The target is a DUF2147 domain-containing protein from Acidisoma, possibly a single domain of the full protein, and the binder is a nanobody of 113 residues.

Target sequence: MIGLASAAPLAQAGGTKTEVWSGAYHCAQGATGLTLTLLVQPDGGTVGLFEFYPVSANPAVPTGCFDMAGMMDRNHHLVLAPGAWRRRPDNYVTVGLTGDETAGDHLVGTIQGPGCTTFALTRQTTPTQPSACASVTS

Starting nanobody sequence: QVQLQESGGGLVQAGGSLRLSCAASGNTFSRYNMGWYRQAPGKEREFVAAITSRGITFYADSVKGRFTISRDNAKNTVYLQMNSLKPEDTAVYYCASNDTGYWGQGTQVTVSS

Here is the predicted structure of the unmutated complex.
């Protein structure tokens, strides 16, 4: 009998995949940097962190972040609704997003919010700089 | 190959607290996204909490506000602080490296009423 518990867990990575996407979106404040961190479960249930920040084209935008939840389906279609703020700049509201992953490396779509239009993100395969919206222990 | 070892489980009264630890081997721990999962007898394994390599945390709705995941990259260790424990939290708790194929043997947590 070979029923080693270690072998069974090695065949399954806990079922959850972590994805990081970076790029920009557009709303009433103008072009804004976006890093979207997703935790995608085997059934497609997805939670995420919407992290926004200034870009060179729009340096006056503040940094902020809020939770997201929704679904990533097997056709790589993503729908996320906003949740609680983790870091809220004055007079900002949360937004939702709907988009599609293409070629495994681009995620594009629309932002649901006042004065919002589109977002475009590229998959990040290497660690990025520490998040201003996370607790980092070193 | 990463080796993970959980510790800190035990018997605790409802309303009590426990802190689980997950020690990881290897020099690349700081790059891994880590998670806690649990499985009660006769139930499917469920997600509890995760912490990314960038320190971003996520929680299952059933534990949000009561459990806190953290990591210490210098010690290659992930922690799960469990407060306000309930009998439904009774399970074997597993540490896992998300996105890889490895996790530990588990540690039993039993919450009595």
């Amino acid at each position: 009998m070979i029923g080693l518990a270690s072998a069974a867990p090695l065949a399954q990575a806990g079922g959850t995949k972590t994805e990081v996407w970076s790029g920009a979106y557009h709303c009433a404040q103008g072009a804004t940097g976006l890093t979207l961190t997703l935790l995608v479960q085997p059934d497609g249930g997805t939670v995420g962190l919407f992290e926004f920040y200034p870009v060179s084209a729009n340096p006056a935008v503040p940094t902020g972040c809020f939770d997201m939840a929704g679904m990533m389906d097997r056709n790589h279609h993503l729908v996320l609704a906003p949740g609680a703020w983790r870091r809220r700049p004055d007079n900002y509201v949360t937004v939702g997003l709907t988009g599609d992953e293409t070629a495994g490396d681009h995620l594009v779509g629309t932002i649901q919010g006042p004065g919002c239009t589109t977002f475009a993100l590229t998959r990040q395969t290497t660690p990025t700089q520490p998040s201003a919206c996370a607790s980092v222990t070193s | 190959q990463v080796q993970l070892q959980e510790s800190g489980g035990g018997l605790v009264q409802a309303g009590g607290s426990l802190r689980l630890s997950c020690a990881a081997s290897g020099n690349t721990f700081s790059r891994y996204n880590m998670g806690w999962y649990r499985q009660a007898p006769g139930k499917e394994r469920e997600f509890v909490a995760a912490i990314t390599s960038r320190g971003i945390t996520f929680y299952a709705d059933s534990v949000k506000g009561r459990f806190t995941i953290s990591r210490d990259n210098a010690k290659n260790t992930v922690y799960l602080q469990m407060n306000s424990l309930k009998p439904e939290d009774t399970a074997v708790y597993y540490c896992a490296s998300n996105d890889t194929g490895y996790w530990g043997q588990g540690t039993q947590v039993t919450v009595s009423s």

The site combines target strands, including T18 to V20, T37 to L39 and V47 to L49, with loop residues such as T16, R86 and the stretch from P127 to S138. Numbering runs sequentially along each chain, without an antibody scheme. Every structure and binding outcome here is computed rather than measured.

Each trial mutates the reference, meaning the best nanobody so far, and is compared with it.

## Trial 1: CDR2 and CDR3

R54Y+Y102G is predicted to be very harmful. In the reference, binder R54 forms a salt bridge with target E51, hydrogen-bonds to the Q129 backbone and rests against S131, while binder Y102 has no consistent contact. Tyrosine lacks arginine's charge, and glycine may loosen CDR3, but the variant cannot be placed reliably, so the cause stays open.

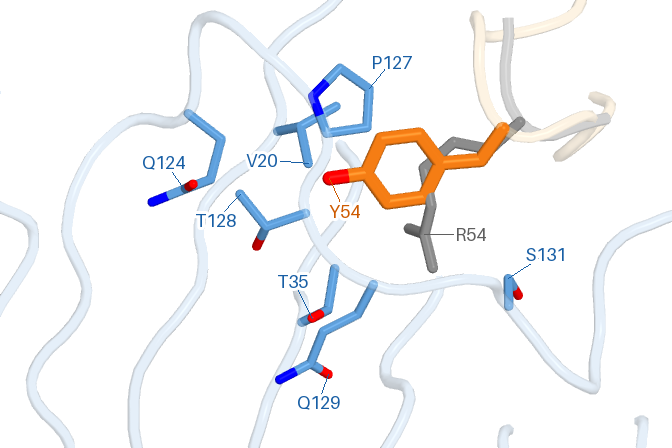
R54Y near target P127, Q129 and S131, with the old side chain gray, the new one orange and target residues blue. Here and below, any dashes link polar atoms that lie close in one sampled model; some don't hold up in repeat predictions, and the text doesn't count them.

## Trial 2: CDR2 and CDR3

R54M+F58Y+G101L is computed to be strongly unfavorable. Binder F58 normally covers target T37, L39, V47 and G48, a largely nonpolar patch where an added hydroxyl may find no partner. The accompanying changes remove the charge at 54 and enlarge CDR3, and no dependable complex emerges to separate their effects.

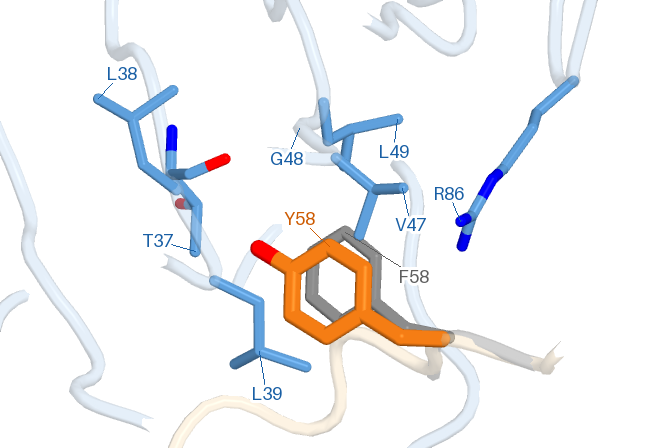
F58Y, overlaid on the earlier pose, beside target T37, L39 and V47.

## Trial 3: CDR2 and CDR3

G55V+I56F+G101W is predicted to do great harm. Binder I56 sits among target T37, L49, S131 and A134, and the adjacent G55 grazes target A134 and S135. All three replacements add bulk, so crowding is plausible, though the variant's position is too uncertain to show it.

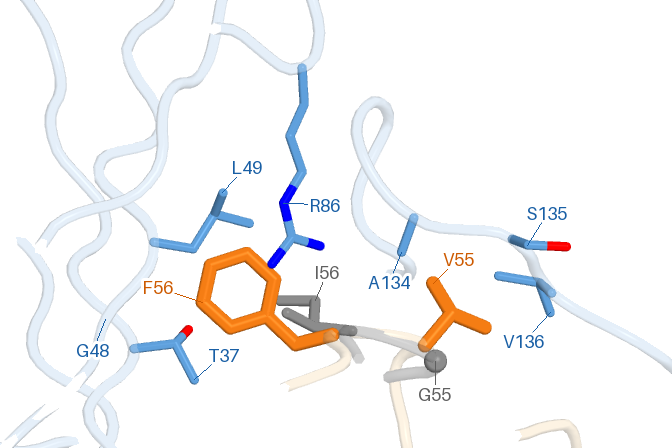
I56F and G55V, overlaid on the earlier pose, near target L49, A134 and S135.

## Trial 4: CDR3

For D99I+G101D, the computed effect is highly unfavorable, with no trustworthy binding mode. Binder D99 hydrogen-bonds to the backbone of target T18, which an isoleucine side chain cannot do. An aspartate at binder position 101, previously without a lasting contact, does not appear to compensate.

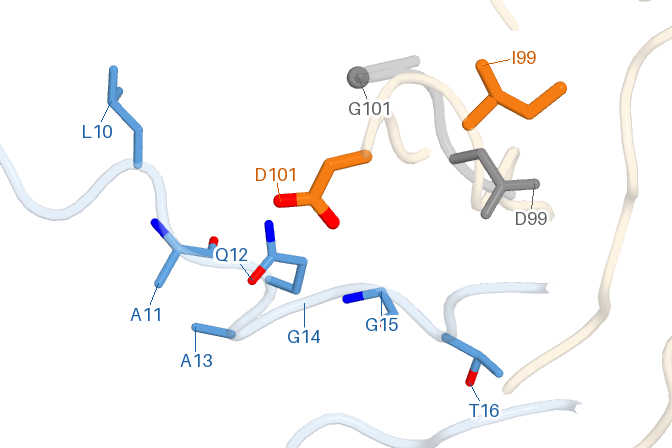
D99I and G101D near target Q12, G14 and T16.

## Trial 5: CDR3

D99E+G101K is also predicted to be very harmful, and the nanobody's placement becomes uncertain. Glutamate keeps the charge but reaches one carbon farther, which may spoil the bond to the target T18 backbone. The new lysine could equally be responsible.

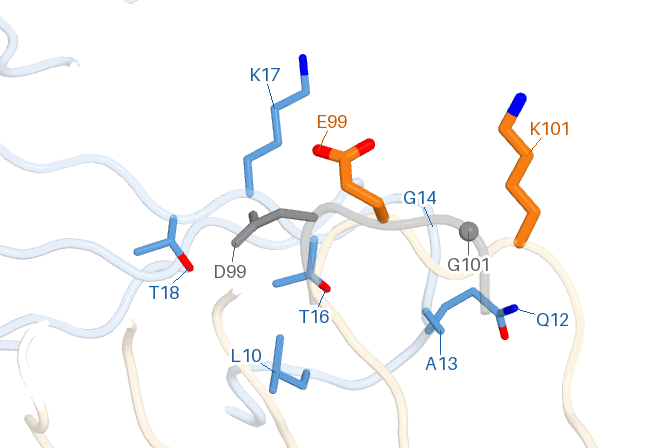
D99E and G101K near target T16, K17 and T18.

## Trial 6: CDR2 and CDR3

T52F+Y102R is computed to be favorable. Binder T52 only brushes target T18 and T37, whereas F52 lies against T18, V20 and T37. A flat ring suits the methyl groups of these strand residues and probably fills space that threonine leaves empty. Binder R102, like the tyrosine before it, makes no consistent contact, so the ring is the likelier contributor, although neither mutation is tested alone.

Elsewhere, binder N33 gains a hydrogen bond to target T18, R54 a main-chain bond with target S131, and I56 a contact with target C133. Both mutations pass into the new reference.

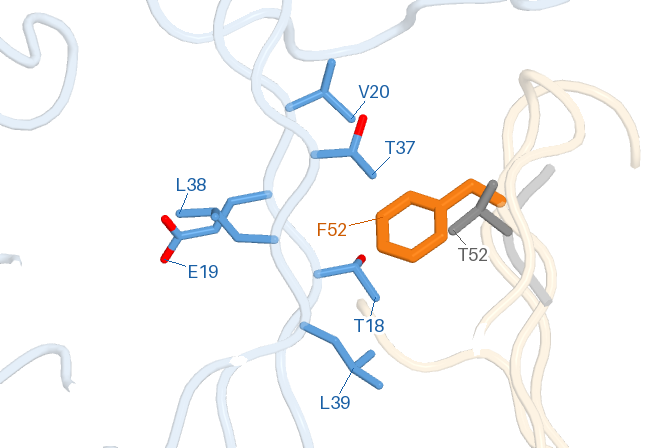
T52F beside target T18, V20 and T37.

## Trial 7: CDR1 and CDR2

The prediction for R31T+F52I is very harmful. Binder R31 only skims target T126 and T128, while F52 spans target T18, V20 and T37. Isoleucine is hydrophobic too, but its shorter, branched shape may cover this surface poorly. No reliable complex is available to confirm that.

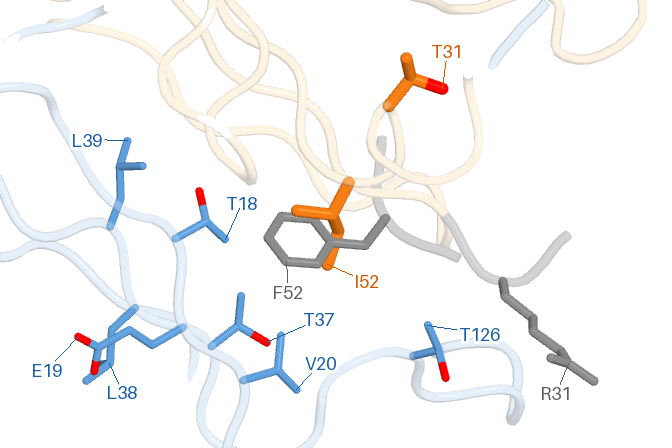
F52I and R31T near target T18, V20, T37 and T126.

## Trial 8: CDR1 and CDR2

R31Q+F52Y is computed to be strongly unfavorable, leaving the binding mode unresolved. Tyrosine keeps the ring at binder position 52, but its hydroxyl may lack room or a partner against the target strands. The loss of charge at 31 could also contribute.

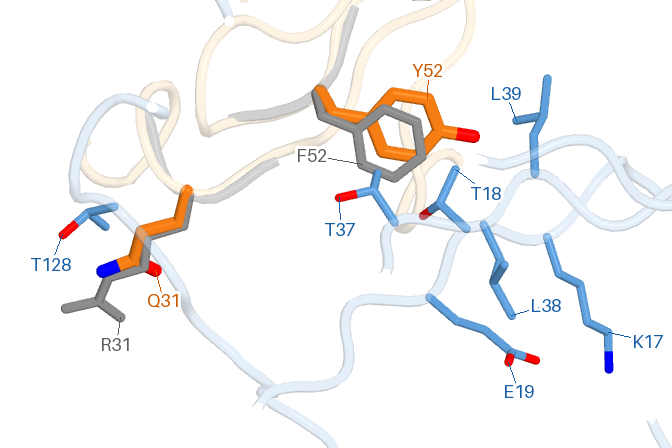
F52Y and R31Q, overlaid on the earlier pose, near target T18, T37 and T128.

## Trial 9: CDR1 and CDR2

N33Y+S53T is predicted to cause great harm, with no dependable placement. Binder N33 hydrogen-bonds to target T18, and S53 to the backbone of target P127. A large ring is unlikely to reproduce the first bond, and threonine's extra methyl may hinder the second.

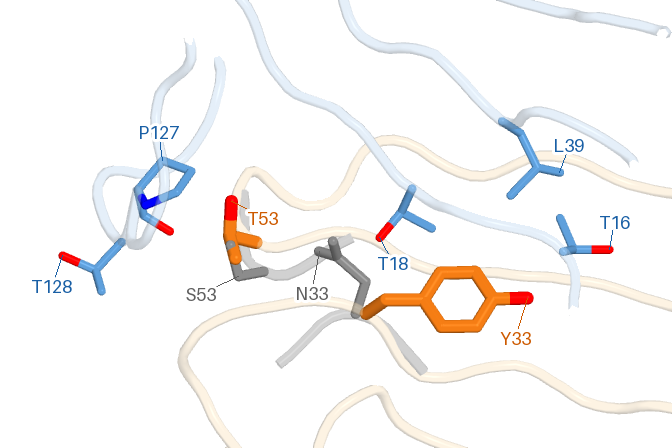
N33Y and S53T, overlaid on the earlier pose, near target T18 and P127.

## Trial 10: framework edge to CDR3

A50N+G55I+D99E is computed to be highly unfavorable. Binder A50, in CDR2, meets target L39, and asparagine would put a larger, polar group against that leucine. The variant also enlarges position 55 beside target A134 and lengthens D99, which now bonds to both the backbone and side chain of target T18. Its uncertain placement leaves these effects entangled.

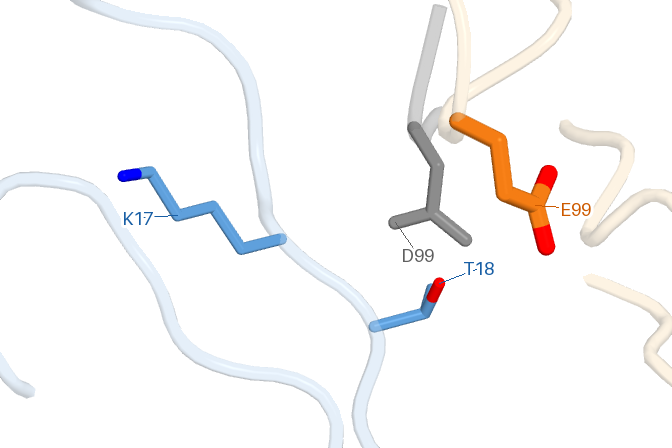
D99E, overlaid on the earlier pose, beside target K17 and T18.

## Trial 11: CDR2 and CDR3

Predictions find R54K+N98S very harmful, and yield no convincing complex. Binder R54 runs along target P127, Q129 and S131 and pairs with E51, while N98 leans on target T18. Lysine preserves the charge, so charge at 54 is not enough to sustain this variant. The shorter serine may give up the T18 contact.

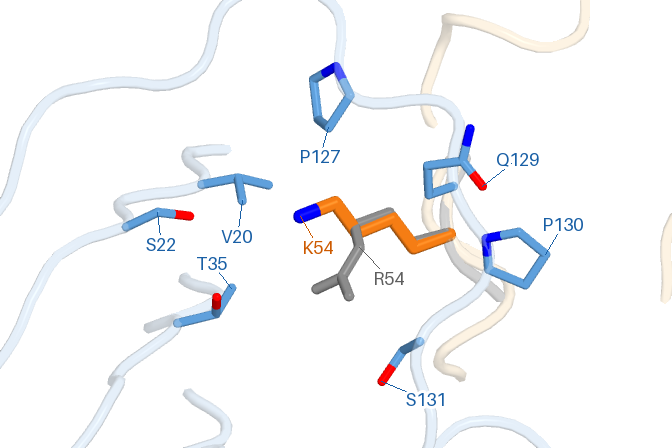
R54K, overlaid on the earlier pose, near target P127, Q129 and S131.

## Trial 12: CDR2

G55E+F58L is computed to be strongly unfavorable, with no well-defined binding mode. Leucine offers less flat surface than binder F58 to the target patch around L39 and V47. Glutamate also brings a charge near target A134, and either change might account for the result.

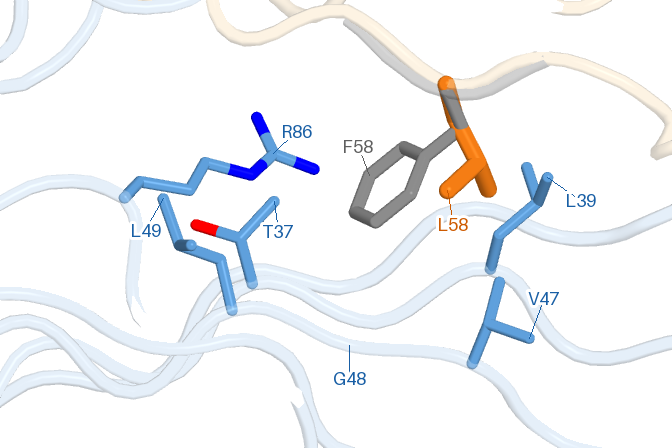
F58L, overlaid on the earlier pose, beside target T37, L39 and V47.

## Trial 13: CDR1 and CDR2

N33T+I56V is predicted to be harmful. Binder T33 still touches target T18 but loses asparagine's hydrogen bond. Where binder I56 reaches target T37, L49, S131 and C133, valine, one carbon smaller, retains only L49.

Binder S53 also loses its bond to the target P127 backbone, and a new contact between framework W103 and target Q12 does not make up the difference. Even modest shortening appears to loosen this interface.

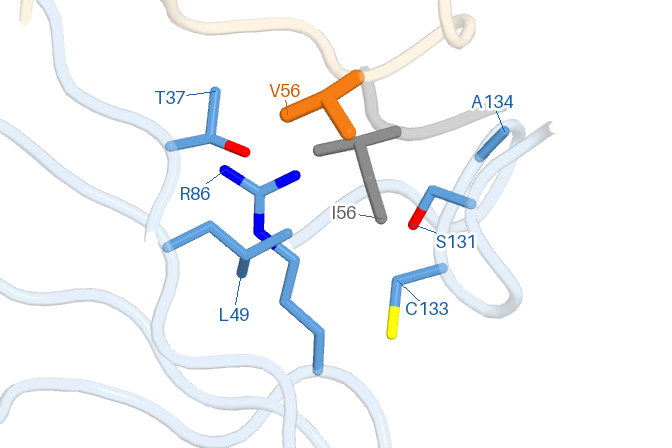
I56V among target T37, L49, S131 and C133.

## Trial 14: CDR1 and CDR2

The computed effect of N33S+T57L is highly unfavorable, and the complex is unresolved. Serine may be too short to bond with target T18 as binder N33 does. Binder T57 bonds to target R86 through its backbone, which leucine retains, so the contacts do not explain any cost at 57.

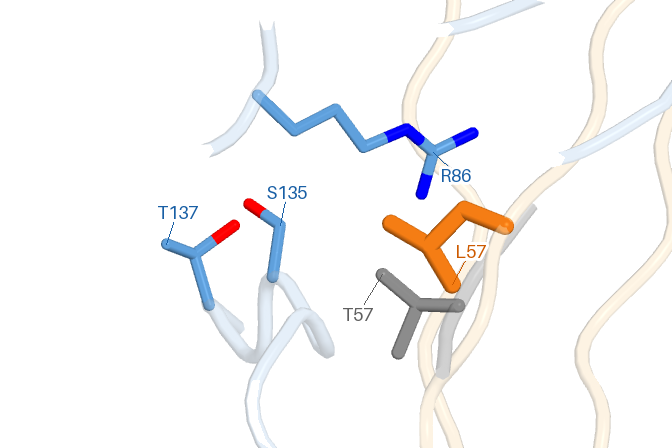
T57L near target R86, S135 and T137.

## Trial 15: CDR1 and CDR3

N33D+D99E is predicted to be very harmful, again without a reliable placement. Both binder residues hydrogen-bond to target T18 in the reference. Aspartate removes the amide donor at 33 and puts another negative charge near the lengthened acid at 99, which could disrupt this polar cluster.

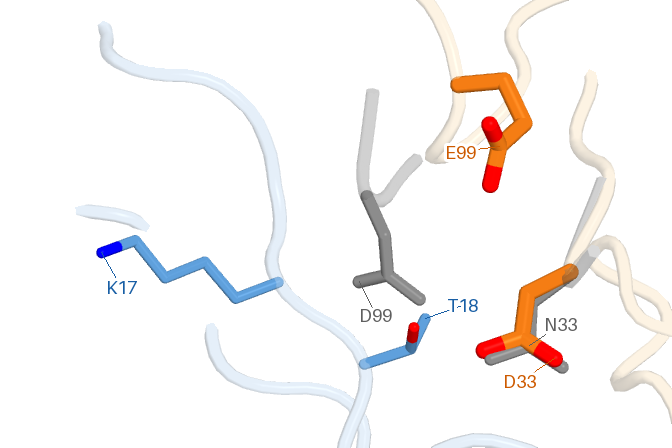
N33D and D99E, overlaid on the earlier pose, beside target K17 and T18.

## Trial 16: CDR2

F52W+R54T+I56W is computed to be strongly unfavorable. Tryptophans replace binder F52 and I56, which both already touch target T37, and may overfill the space there. Threonine at 54 gives up the salt bridge to target E51. With no credible complex, the individual effects are unknown.

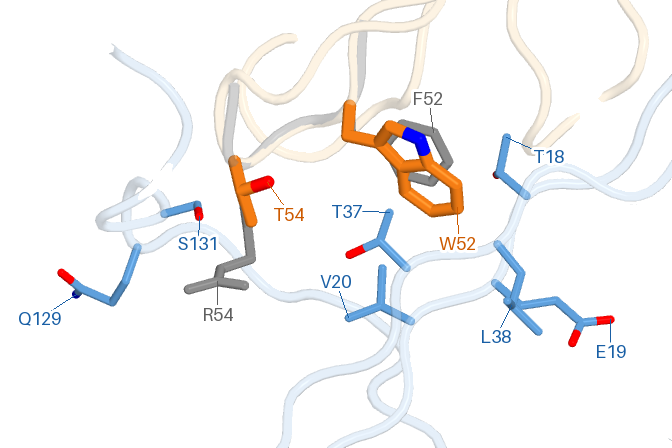
F52W and R54T, overlaid on the earlier pose, near target V20, T37 and S131.

## Trial 17: CDR2 and CDR3

For G55R+D99W, the prediction is great harm and an uncertain binding mode. Tryptophan cannot mimic the compact carboxylate that binder D99 presents to target T18. Arginine meanwhile adds bulk and charge near target A134.

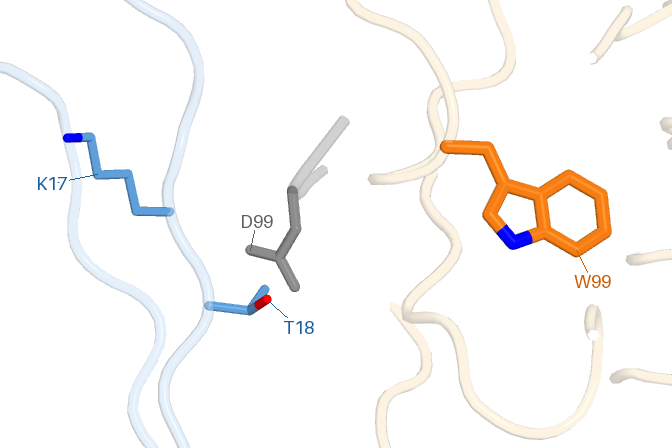
D99W, overlaid on the earlier pose, beside target K17 and T18.

## Trial 18: CDR1 and CDR2

R31S+R54T+G55M is computed to be strongly favorable. Binder T54 loses arginine's salt bridge to target E51 and its bond to the Q129 backbone, yet keeps the P127 contact and the main-chain bond with S131. Binder M55 lightly touches target P130 as well as A134, and S31 merely grazes target T128.

These contacts do not explain so large a gain, and no mutation can be credited alone. They do show that the salt bridge and the glycine are dispensable here, and suggest that the tryptophans caused the harm in trial 16. All three mutations are kept.

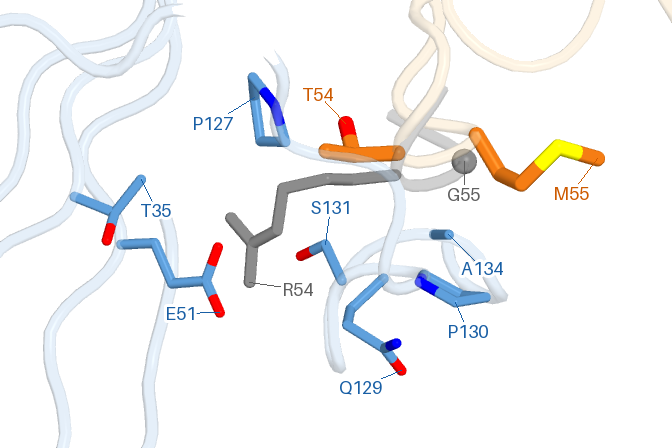
R54T and G55M near target E51, P127, P130, S131 and A134.

## What the target wants

The best design overall is that of trial 18, carrying R31S+T52F+R54T+G55M+Y102R. It is predicted to bind far better than the starting nanobody, with a confidently modelled interface.

Final nanobody sequence: QVQLQESGGGLVQAGGSLRLSCAASGNTFSSYNMGWYRQAPGKEREFVAAIFSTMITFYADSVKGRFTISRDNAKNTVYLQMNSLKPEDTAVYYCASNDTGRWGQGTQVTVSS

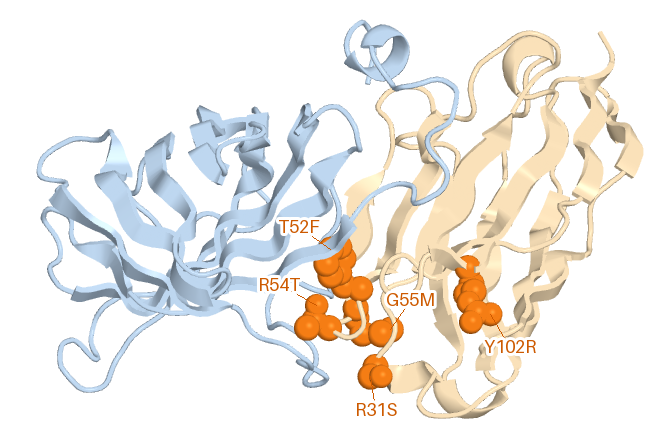
The final complex, with the target pale blue, the binder pale orange and side chains that differ from the start as orange spheres.

The predictions favor a closely fitted hydrophobic surface against the target strands. Binder F52 covers target T18, V20, T37 and L39, and F58 covers target T37, L39 and V47 to L49. Binder A50 and framework F47 also meet target L39, while I56 links target L49 to the loop at S131, C133 and A134.

Around this core, they favor compact polar side chains. Binder N33 and D99 hydrogen-bond to target T18, with N98 alongside, and framework Y37 bonds to target T16. Binder S53, T54 and T57 make bonds involving backbone atoms with target P127, S131 and R86, respectively. Threonine at 54 and methionine at 55 are favored together with serine at 31.

The predictions argue against resizing or adding polarity to binder positions 50, 56 and 58, exchanging F52 for isoleucine, tyrosine or tryptophan, and replacing N33 or D99, even conservatively. Because every trial combines mutations, these cautions are inferences about each position.